# A helical minibinder against a Burkholderiales chromosome segregation ATPase

The surface that the binder covers lies along two helices and the short loop between them. Valine, leucine and isoleucine side chains form a hydrophobic strip, bordered by glutamates and arginines. The target is a chromosome segregation ATPase from Burkholderiales, possibly a single domain of it. All structures here are predictions, and each effect on binding is judged from those models, without measurement.

Target sequence: MPQAQNASNSTALEHALDKNEAIQEAVGQSAAELCVVNAVLTQEVPAHLQTGEVALAIERTEELENRIQNSADELAQVNLALKEEIILRADLERQLASAQAALEQTPGHLKAKDRPGQGAAAR

Starting binder: MSAALFSEAEFERILRVFLRVRPEMSPPSARRFDAALELLAEAFDKLNGSPSARRIFRRLLRSQ

Computed backbone of the complex, before any changes:
Amino acid sequence: MPQAQNASNSTALEHALDKNEAIQEAVGQSAAELCVVNAVLTQEVPAHLQTGEVALAIERTEELENRIQNSADELAQVNLALKEEIILRADLERQLASAQAALEQTPGHLKAKDRPGQGAAAR
Amino acid sequence: MSAALFSEAEFERILRVFLRVRPEMSPPSARRFDAALELLAEAFDKLNGSPSARRIFRRLLRSQ
């Protein structure tokens, strides 16, 4: 029963990672687009007009880009941690399944108290 | 993800400022400028999950 429960939990983690990777890609694409936008705004607005309200508007769009880039970076870190957890869980599940299969293939294992240390065939 | 980066009102204010300088540009510069503003509106809408920024941008363009 733990294996079925663990497999369901692993699937839930994989679905969460898939969603977060999609979000990371979308946020990263938006950051890249804003980088282009900010370059174009700075290039196409005449330099002598980049004062007062116009300069402040440009600064606000640059702040938007910076905040979105930081969010993309944070999502990348979260997704790396999720990937590592999924790998660890999958490995532990394989080890558990292997140990359970070995126990089932050696019926005398439950009797090992009568013959300690001599179940070497399973080793 | 922070949905509170910009309000719709702040976005509209920024667009009005940019559209005020648009007449000072050559036609090729104005086209590139408009394309950049559309991308800005699209990015804002993606982050907020609503089509309001593109609607604001197109409304303000019609009033030019």
């Amino acid at each position: 029963m733990p294996q079925a429960q663990n497999a369901s939990n692993s699937t839930a983690l994989e679905h969460a990672l898939d969603k977060n990777e999609a979000i990371q890609e979308a946020v990263g694409q938006s950051a890249a687009e804003l980088c282009v936008v900010n370059a174009v705004l700075t290039q196409e607005v005449p330099a002598h007009l980049q004062t007062g309200e116009v300069a402040l508007a440009i600064e606000r769009t640059e702040e938007l880009e910076n905040r979105i880039q930081n969010s993309a970076d944070e999502l990348a870190q979260v997704n790396l941690a999720l990937k590592e957890e999924i790998i660890l869980r999958a490995d532990l599940e394989r080890q558990l399944a292997s140990a359970q299969a070995a126990l089932e293939q050696t019926p005398g294992h439950l009797k090992a108290k009568d013959r300690p240390g001599q179940g070497a065939a399973a080793r | 993800m922070s949905a509170a980066l910009f309000s719709e009102a702040e976005f509209e204010r920024i667009l009005r400022v940019f559209l005020r300088v648009r007449p000072e540009m050559s036609p090729p510069s104005a086209r590139r400028f408009d394309a950049a503003l559309e991308l800005l509106a699209e990015a804002f809408d993606k982050l907020n999950g609503s089509p309001s920024a593109r609607r604001i941008f197109r409304r303000l363009l019609r009033s030019q």

The 64-residue binder lays two helices on this surface. On helix 1, Val17, Phe18 and Val21 meet the hydrophobic strip, while Glu10 and Arg20 form salt bridges with target Arg60 and Glu53. On helix 2, Phe33, Ala36, Leu39, Leu40 and Ala43 follow the strip, and Arg32 and Lys46 pair with target Glu44 and Glu33. Every edit is made in the binder, and each mutant is built from the running best and compared with it.

## The contact faces of the two helices

Ala4→Val/Val17→Ala/Lys46→Arg leaves the modelled interface about as good as before. Arg46 keeps the salt bridge with target Glu33, and its broad guanidinium-tipped side chain adds a hydrogen bond to target Ser30 and packing on Ala26 and Gln29. Ala17 still touches target Glu53 but gives up Val54 and Ala57, and position 4 makes no steady contact. Gains and losses may cancel, and the starting design remains the running best.

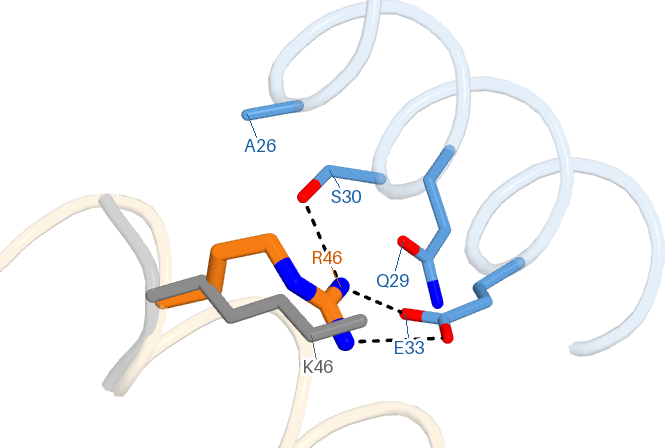
Lys46→Arg beside target Ala26, Gln29, Ser30 and Glu33, with the old side chain gray, the new one orange and the target's residues blue. Throughout, dashed lines are the polar contacts of just the one model drawn; a bond that most other predictions lack is treated as absent in the text.

With Val17→Leu/Glu24→Arg/Ala43→Gly, the predicted effect is strongly negative, and the binder finds no reliable placement. Leucine may crowd the spot where valine met target Glu53, Val54 and Ala57. Glycine removes the methyl group that touched target Leu34 and tends to weaken helices, while Arg24 reverses a charge beside target Leu49. Any of these could be responsible.

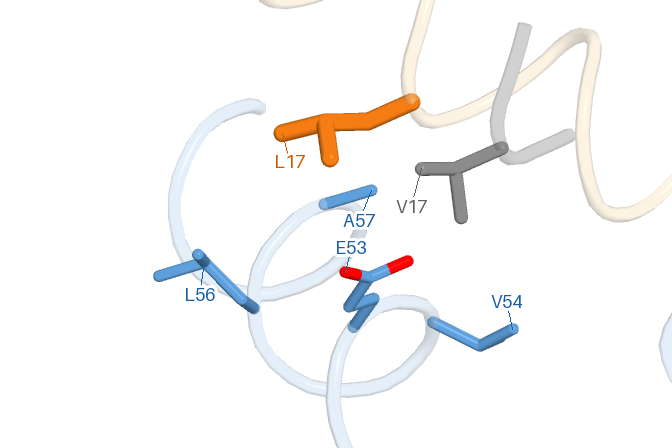
Val17→Leu with target Glu53, Val54, Leu56 and Ala57.

The mutant Phe6→Gln/Val21→Tyr/Ala43→Phe also underperforms badly in silico, leaving its docking uncertain. Glutamine replaces the ring that lay on target Arg60 and Leu64. The other edits put aromatic rings where small side chains met target Val45, Leu49 and Leu34, so crowding is a plausible cause.

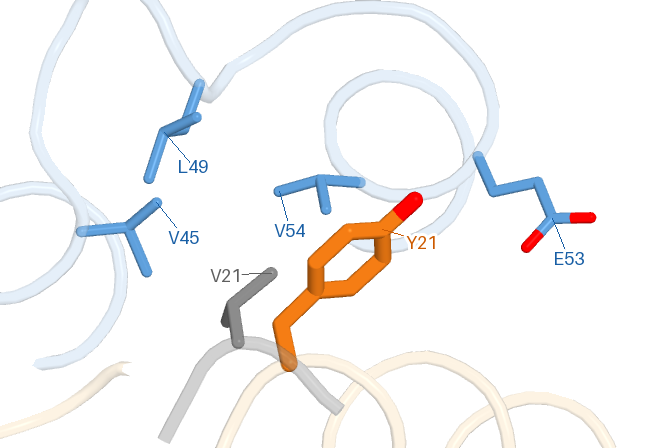
Val21→Tyr with target Val45, Leu49, Glu53 and Val54.

After Arg20→Glu/Arg32→Tyr/Lys46→Ile, the modelled interface deteriorates sharply, and no dependable arrangement emerges. The original residues formed salt bridges with target Glu53, Glu44 and Glu33, respectively. None of the replacements can do so, and Glu20 would face a like charge. This acidic border probably needs basic partners, although the individual bridges cannot be ranked.

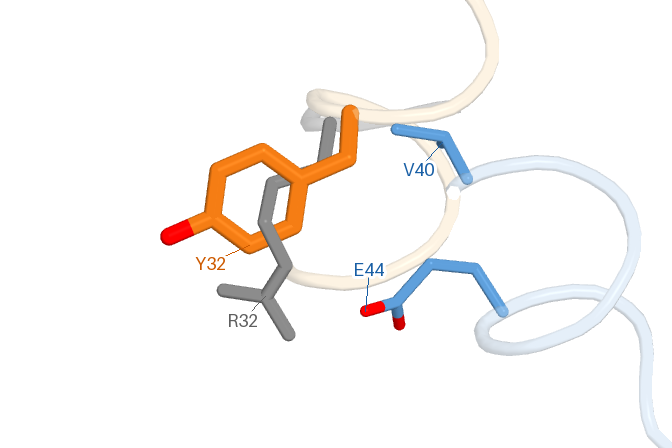
Arg32→Tyr with target Val40 and Glu44.

## The hydrophobic centre and its rim

With Val17→Ala/Val21→Ile/Lys46→Arg, the modelled interface improves. Ala17 and Arg46 behave as they did in the first mutant. Ile21 keeps valine's contacts with target Val45 and Leu49 and also reaches Val54, which the shortened residue 17 has released. Since Ala17 and Arg46 brought no net gain alongside Val4, the extra carbon of isoleucine is the likeliest source of the benefit, at least in this combination. All three edits pass into the running best.

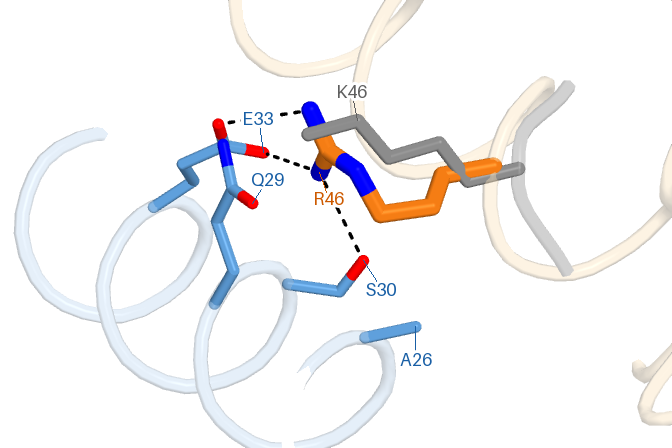
Lys46→Arg with target Ala26, Gln29, Ser30 and Glu33.

Glu10→Lys/Phe18→Leu/Leu40→Met performs about equally in silico and is not kept. Lys10 loses the salt bridge with target Arg60, Leu18 retains target Ala57 but leaves Leu41 and Ile58, and Met40 trades target Thr61 for Leu34 while staying on Val37. The contacts do not readily explain why these losses cost so little.

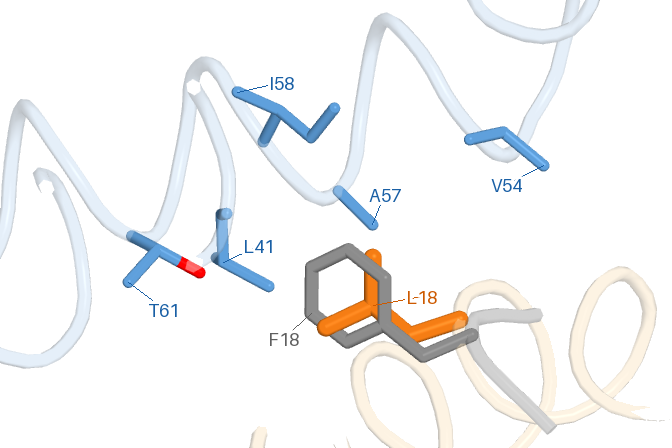
Phe18→Leu with target Leu41, Val54, Ala57, Ile58 and Thr61.

For Leu5→Arg/Glu24→Leu/Leu40→Met, the predicted effect is negative. Leu5 rested on target Leu64 and Arg67, whereas arginine only grazes Arg67 and brings a like charge toward it. Leu24 touches target Leu49 as glutamate did, and Met40 makes the same trade as before. Lost hydrophobic cover at position 5 is a reasonable suspect, and new contacts from binder Phe44 to target Leu34 and Leu64 do not rescue the mutant.

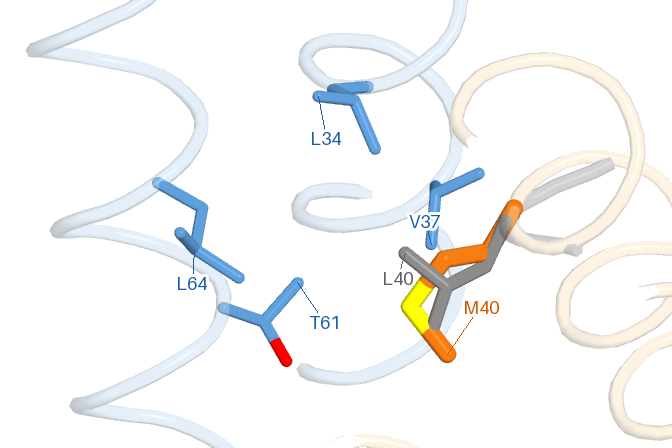
Leu40→Met with target Leu34, Val37, Thr61 and Leu64.

## Helix 2 and the target's acidic edge

Glu10→Ala/Leu39→Ile/Ala43→Leu underperforms by a wide margin in silico. Ala10 cannot pair with target Arg60, although losing that bridge was tolerated earlier. Ile39 keeps target Val37 but leaves Glu33 and Val36. Leu43 adds target Glu33 to alanine's contacts with Ser30 and Leu34, while binder Arg46 loses its packing on target Ala26 and Gln29. The altered shapes at 39 and 43 may keep this end of the helix from seating well.

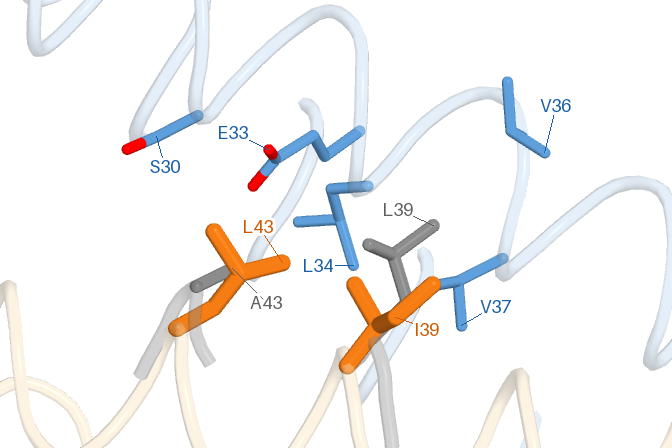
Ala43→Leu and Leu39→Ile with target Ser30, Glu33, Leu34, Val36 and Val37.

The predicted effect of Glu24→Asp/Phe33→Trp/Leu39→Tyr is severely negative, with no trustworthy binding position. Aspartate shortens the side chain beside target Leu49. Tryptophan may be too large for the place phenylalanine held on target Leu41 and Val45, and tyrosine may likewise fit poorly against target Glu33, Val36 and Val37.

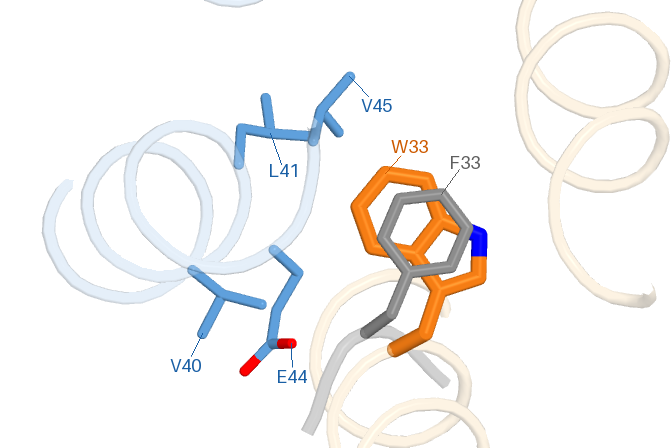
Phe33→Trp with target Val40, Leu41, Glu44 and Val45.

With Phe18→Leu/Phe33→Val/Leu39→Arg, the modelled interface deteriorates greatly, and the binder shifts. Arg39 forms a salt bridge with target Glu33 but abandons Val36 and Val37. Leu18 now lies on target Val37 and Leu41, Val33 on target Val40, and binder Glu10 switches from target Arg60 to Arg67. Shrinking both central rings while making position 39 charged may remove the packing that holds the helices in register.

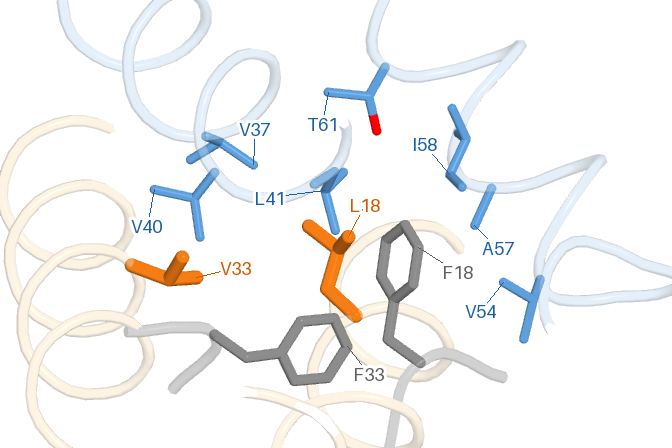
Phe18→Leu and Phe33→Val with target Val37, Val40, Leu41, Val54, Ala57, Ile58 and Thr61.

The mutant Ser2→Leu/Phe33→Val/Ala43→Val outperforms the running best in silico and replaces it. Val43 adds target Glu33 to its contacts with Ser30 and Leu34. Leu43 touched the same residues, so any advantage probably lies in valine's compact shape. Val33 only brushes target Val40, Leu41, Glu44 and Val45, but binder Phe18 now extends to target Val45 and Val54, perhaps using the vacated space. Leu2 lightly touches target Val27 and Ser71, and an unfavorable approach of binder Glu42 to target Glu33 disappears. No edit can be credited alone.

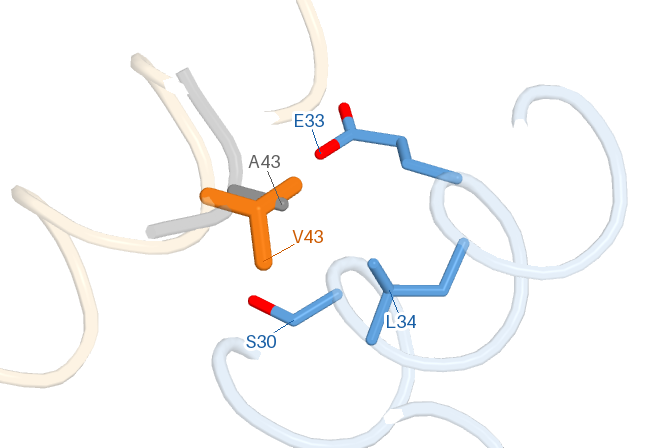
Ala43→Val with target Ser30, Glu33 and Leu34.

## The N-terminal loop and the polar contacts

Ala4→Val/Phe6→Ile/Glu12→Arg has an essentially neutral predicted effect and is set aside. Ile6 stays on target Leu64 but no longer packs on Arg60, which suggests that an aliphatic side chain suffices here. Positions 4 and 12 make no lasting contact before or after the edits.

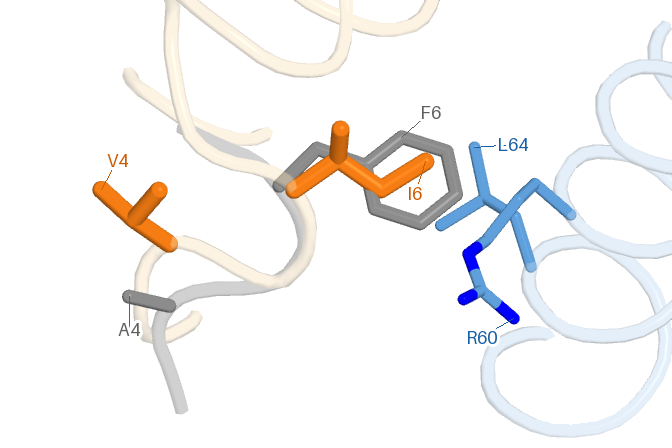
Phe6→Ile and Ala4→Val with target Arg60 and Leu64.

Under Leu40→Ser/Val43→Pro/Arg46→Met, the modelled interface deteriorates drastically, and the binder's position becomes uncertain. Serine withdraws a hydrophobic partner from target Val37. Proline lacks the backbone amide hydrogen that a helix needs and may distort helix 2. Methionine can replace neither arginine's hydrogen bond to target Ser30 nor its salt bridge with Glu33.

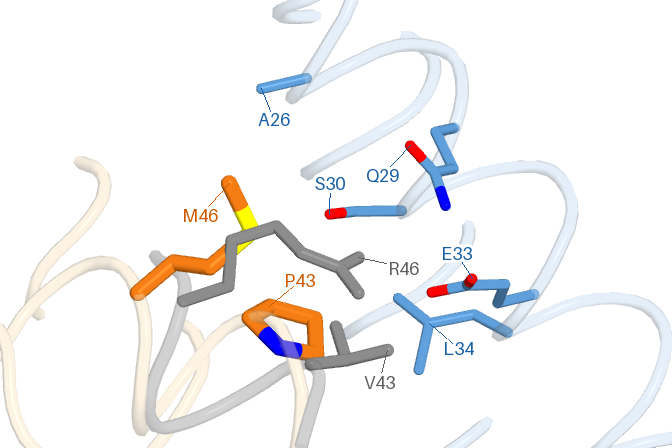
Val43→Pro and Arg46→Met, laid onto the earlier design's pose, with target Ala26, Gln29, Ser30, Glu33 and Leu34.

Phe6→Ile/Arg13→Asp/Ser29→Ala roughly matches the running best in silico, without displacing it. Ile6 again touches only target Leu64, and the charge reversal at 13 involves no steady contact. Ala29 loses serine's hydrogen bond to target Glu44 and only skims that residue. The bond seems dispensable, perhaps because exposed polar groups can bond to water instead.

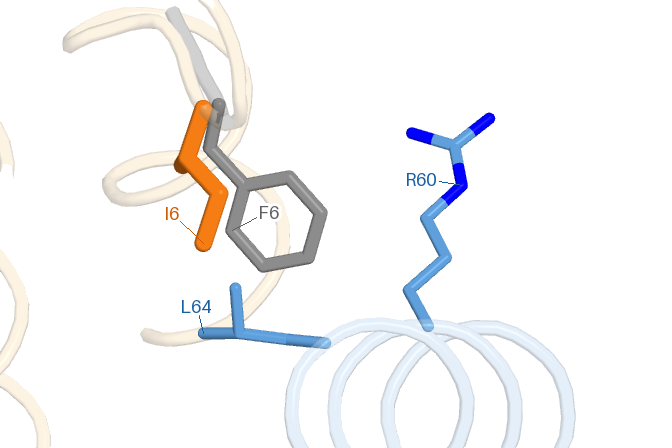
Phe6→Ile with target Arg60 and Leu64.

Phe6→Ile/Ser29→Ala/Ser50→Thr likewise leaves the modelled interface at the same level, and the running best stands. Ile6 and Ala29 repeat their behavior, binder Glu10 gains packing on target Arg60, and neither residue at 50 engages the target. The repetition supports the view that the ring at 6 and the hydroxyl at 29 are optional.

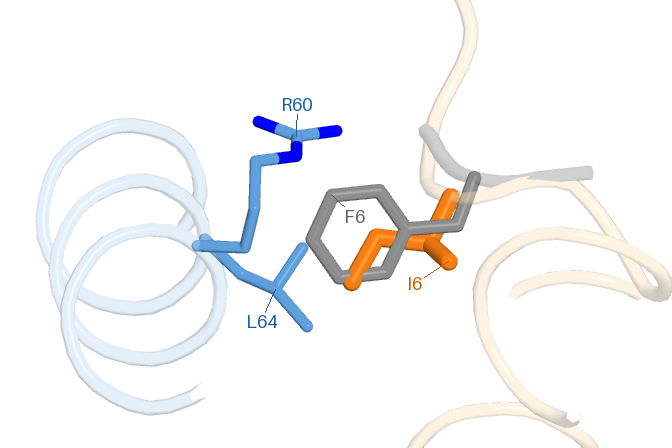
Phe6→Ile with target Arg60 and Leu64.

## The hydrophobic site around binder position 18

Phe18→Leu/Leu39→Asn/Arg46→Tyr heavily underperforms in silico, and the binder moves out of its previous position. Phe18 spanned target Leu41, Val45, Val54, Ala57 and Ile58, whereas Leu18 settles on Val37 and Leu41. Asn39 hydrogen-bonds to target Glu33 but leaves Val37. Tyr46 lies on target Ile23 and Ala26, giving up arginine's polar bonds. The earlier shifted mutant also combined Leu18 with a polar residue at 39, suggesting that these positions jointly hold the register.

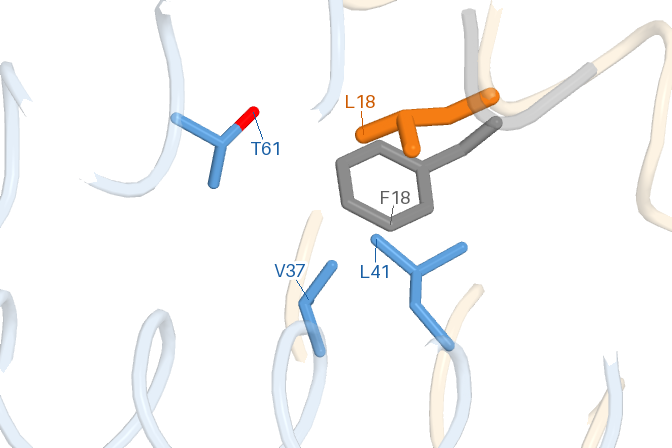
Phe18→Leu, with the old binder laid onto the new pose, beside target Val37, Leu41 and Thr61.

For Phe18→Leu/Ile21→Met/Met25→Val, the predicted effect is negligible, and the edits are dropped. Leu18 keeps target Leu41 and Ala57, Met21 keeps target Val45 and Val54 but loses Leu49, and Val25 keeps target Pro46 but loses Val45. With Leu39 present, leucine at 18 is again tolerated. Preserving hydrophobic character seems to matter more here than preserving every contact.

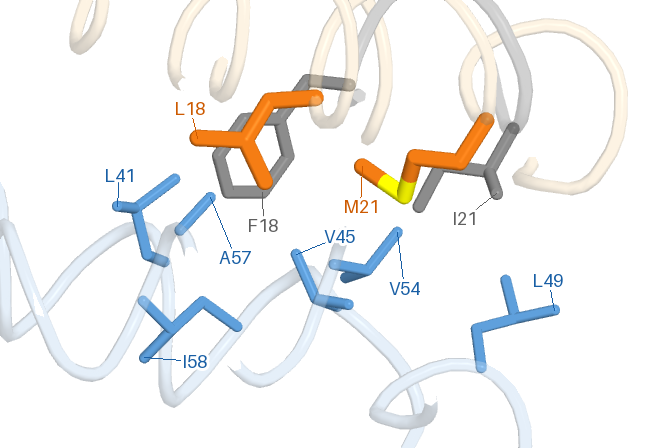
Phe18→Leu and Ile21→Met with target Leu41, Val45, Leu49, Val54, Ala57 and Ile58.

Leu2→Thr/Phe6→Tyr/Phe18→Met makes little difference to the modelled interface and is not adopted. Thr2 loses leucine's faint contacts. Tyr6 retains the packing on target Arg60 and Leu64 and adds hydrogen bonding to the backbone of Arg60 and Thr61. Flexible, nonpolar Met18 covers target Leu41, Val54 and Ile58, though not Val45 or Ala57. Small gains and losses may offset each other.

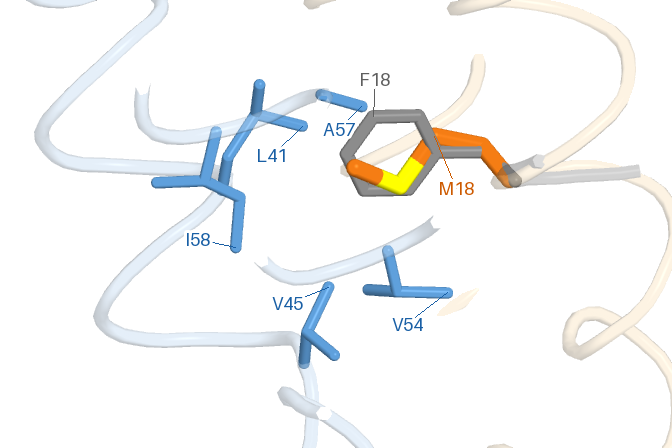
Phe18→Met with target Leu41, Val45, Val54, Ala57 and Ile58.

With Glu10→Tyr/Phe18→Tyr/Leu39→His, the predicted effect is strongly negative, and no credible docking results. Tyr10 forfeits the salt bridge with target Arg60, Tyr18 would push a hydroxyl into a nonpolar site, and His39 would set a polar ring against target Val37. Since the bridge has been lost harmlessly before, the latter edits are the likelier causes.

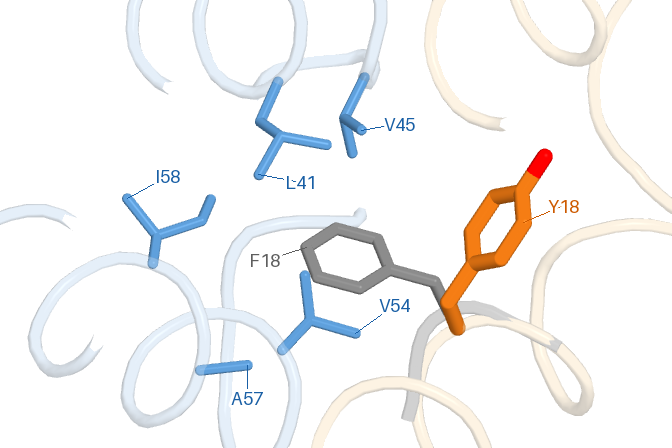
Phe18→Tyr, laid onto the earlier design's pose, with target Leu41, Val45, Val54, Ala57 and Ile58.

## What the target asks of a binder

The best design overall carries Ser2→Leu/Val17→Ala/Val21→Ile/Phe33→Val/Ala43→Val/Lys46→Arg. It outperforms the starting design in silico, and its interface is predicted with confidence.

Final binder: MLAALFSEAEFERILRAFLRIRPEMSPPSARRVDAALELLAEVFDRLNGSPSARRIFRRLLRSQ

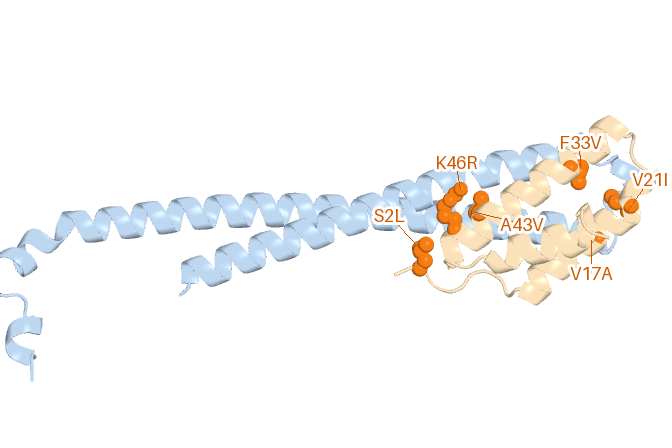
The whole final complex, with the target pale blue, the binder pale orange and the side chains that differ from the start shown as orange spheres.

The predictions favor a closely fitted hydrophobic centre. Binder position 18 needs a nonpolar side chain over target Leu41, Val54, Ala57 and Ile58: phenylalanine reaches most widely, and leucine or methionine can serve. Ile21 suits target Val45, Leu49 and Val54, with small residues accommodated nearby at 17 and 33. On helix 2, the models favor leucine at 39 and leucine or methionine at 40 against target Val37, with a compact valine at 43 against target Leu34. Every mutant that replaces Leu39 fares much worse, though always with other edits present.

Around the rim, the predictions favor basic residues at binder positions 20, 32 and 46, facing target Glu53, Glu44 and Glu33, with Arg46 also bonding to target Ser30. Hydrophobic side chains at 5 and 6 suit the region around target Leu64. The Glu10 salt bridge and Ser29 hydrogen bond appear less important, and positions 4, 12, 13 and 50 tolerate the substitutions tried.

The combined edits argue against large rings at 21, 33 and 43, against glycine, proline or leucine at 43, against polar groups at 18, 39 and 40, and against stripping the basic residues that face the target's glutamates.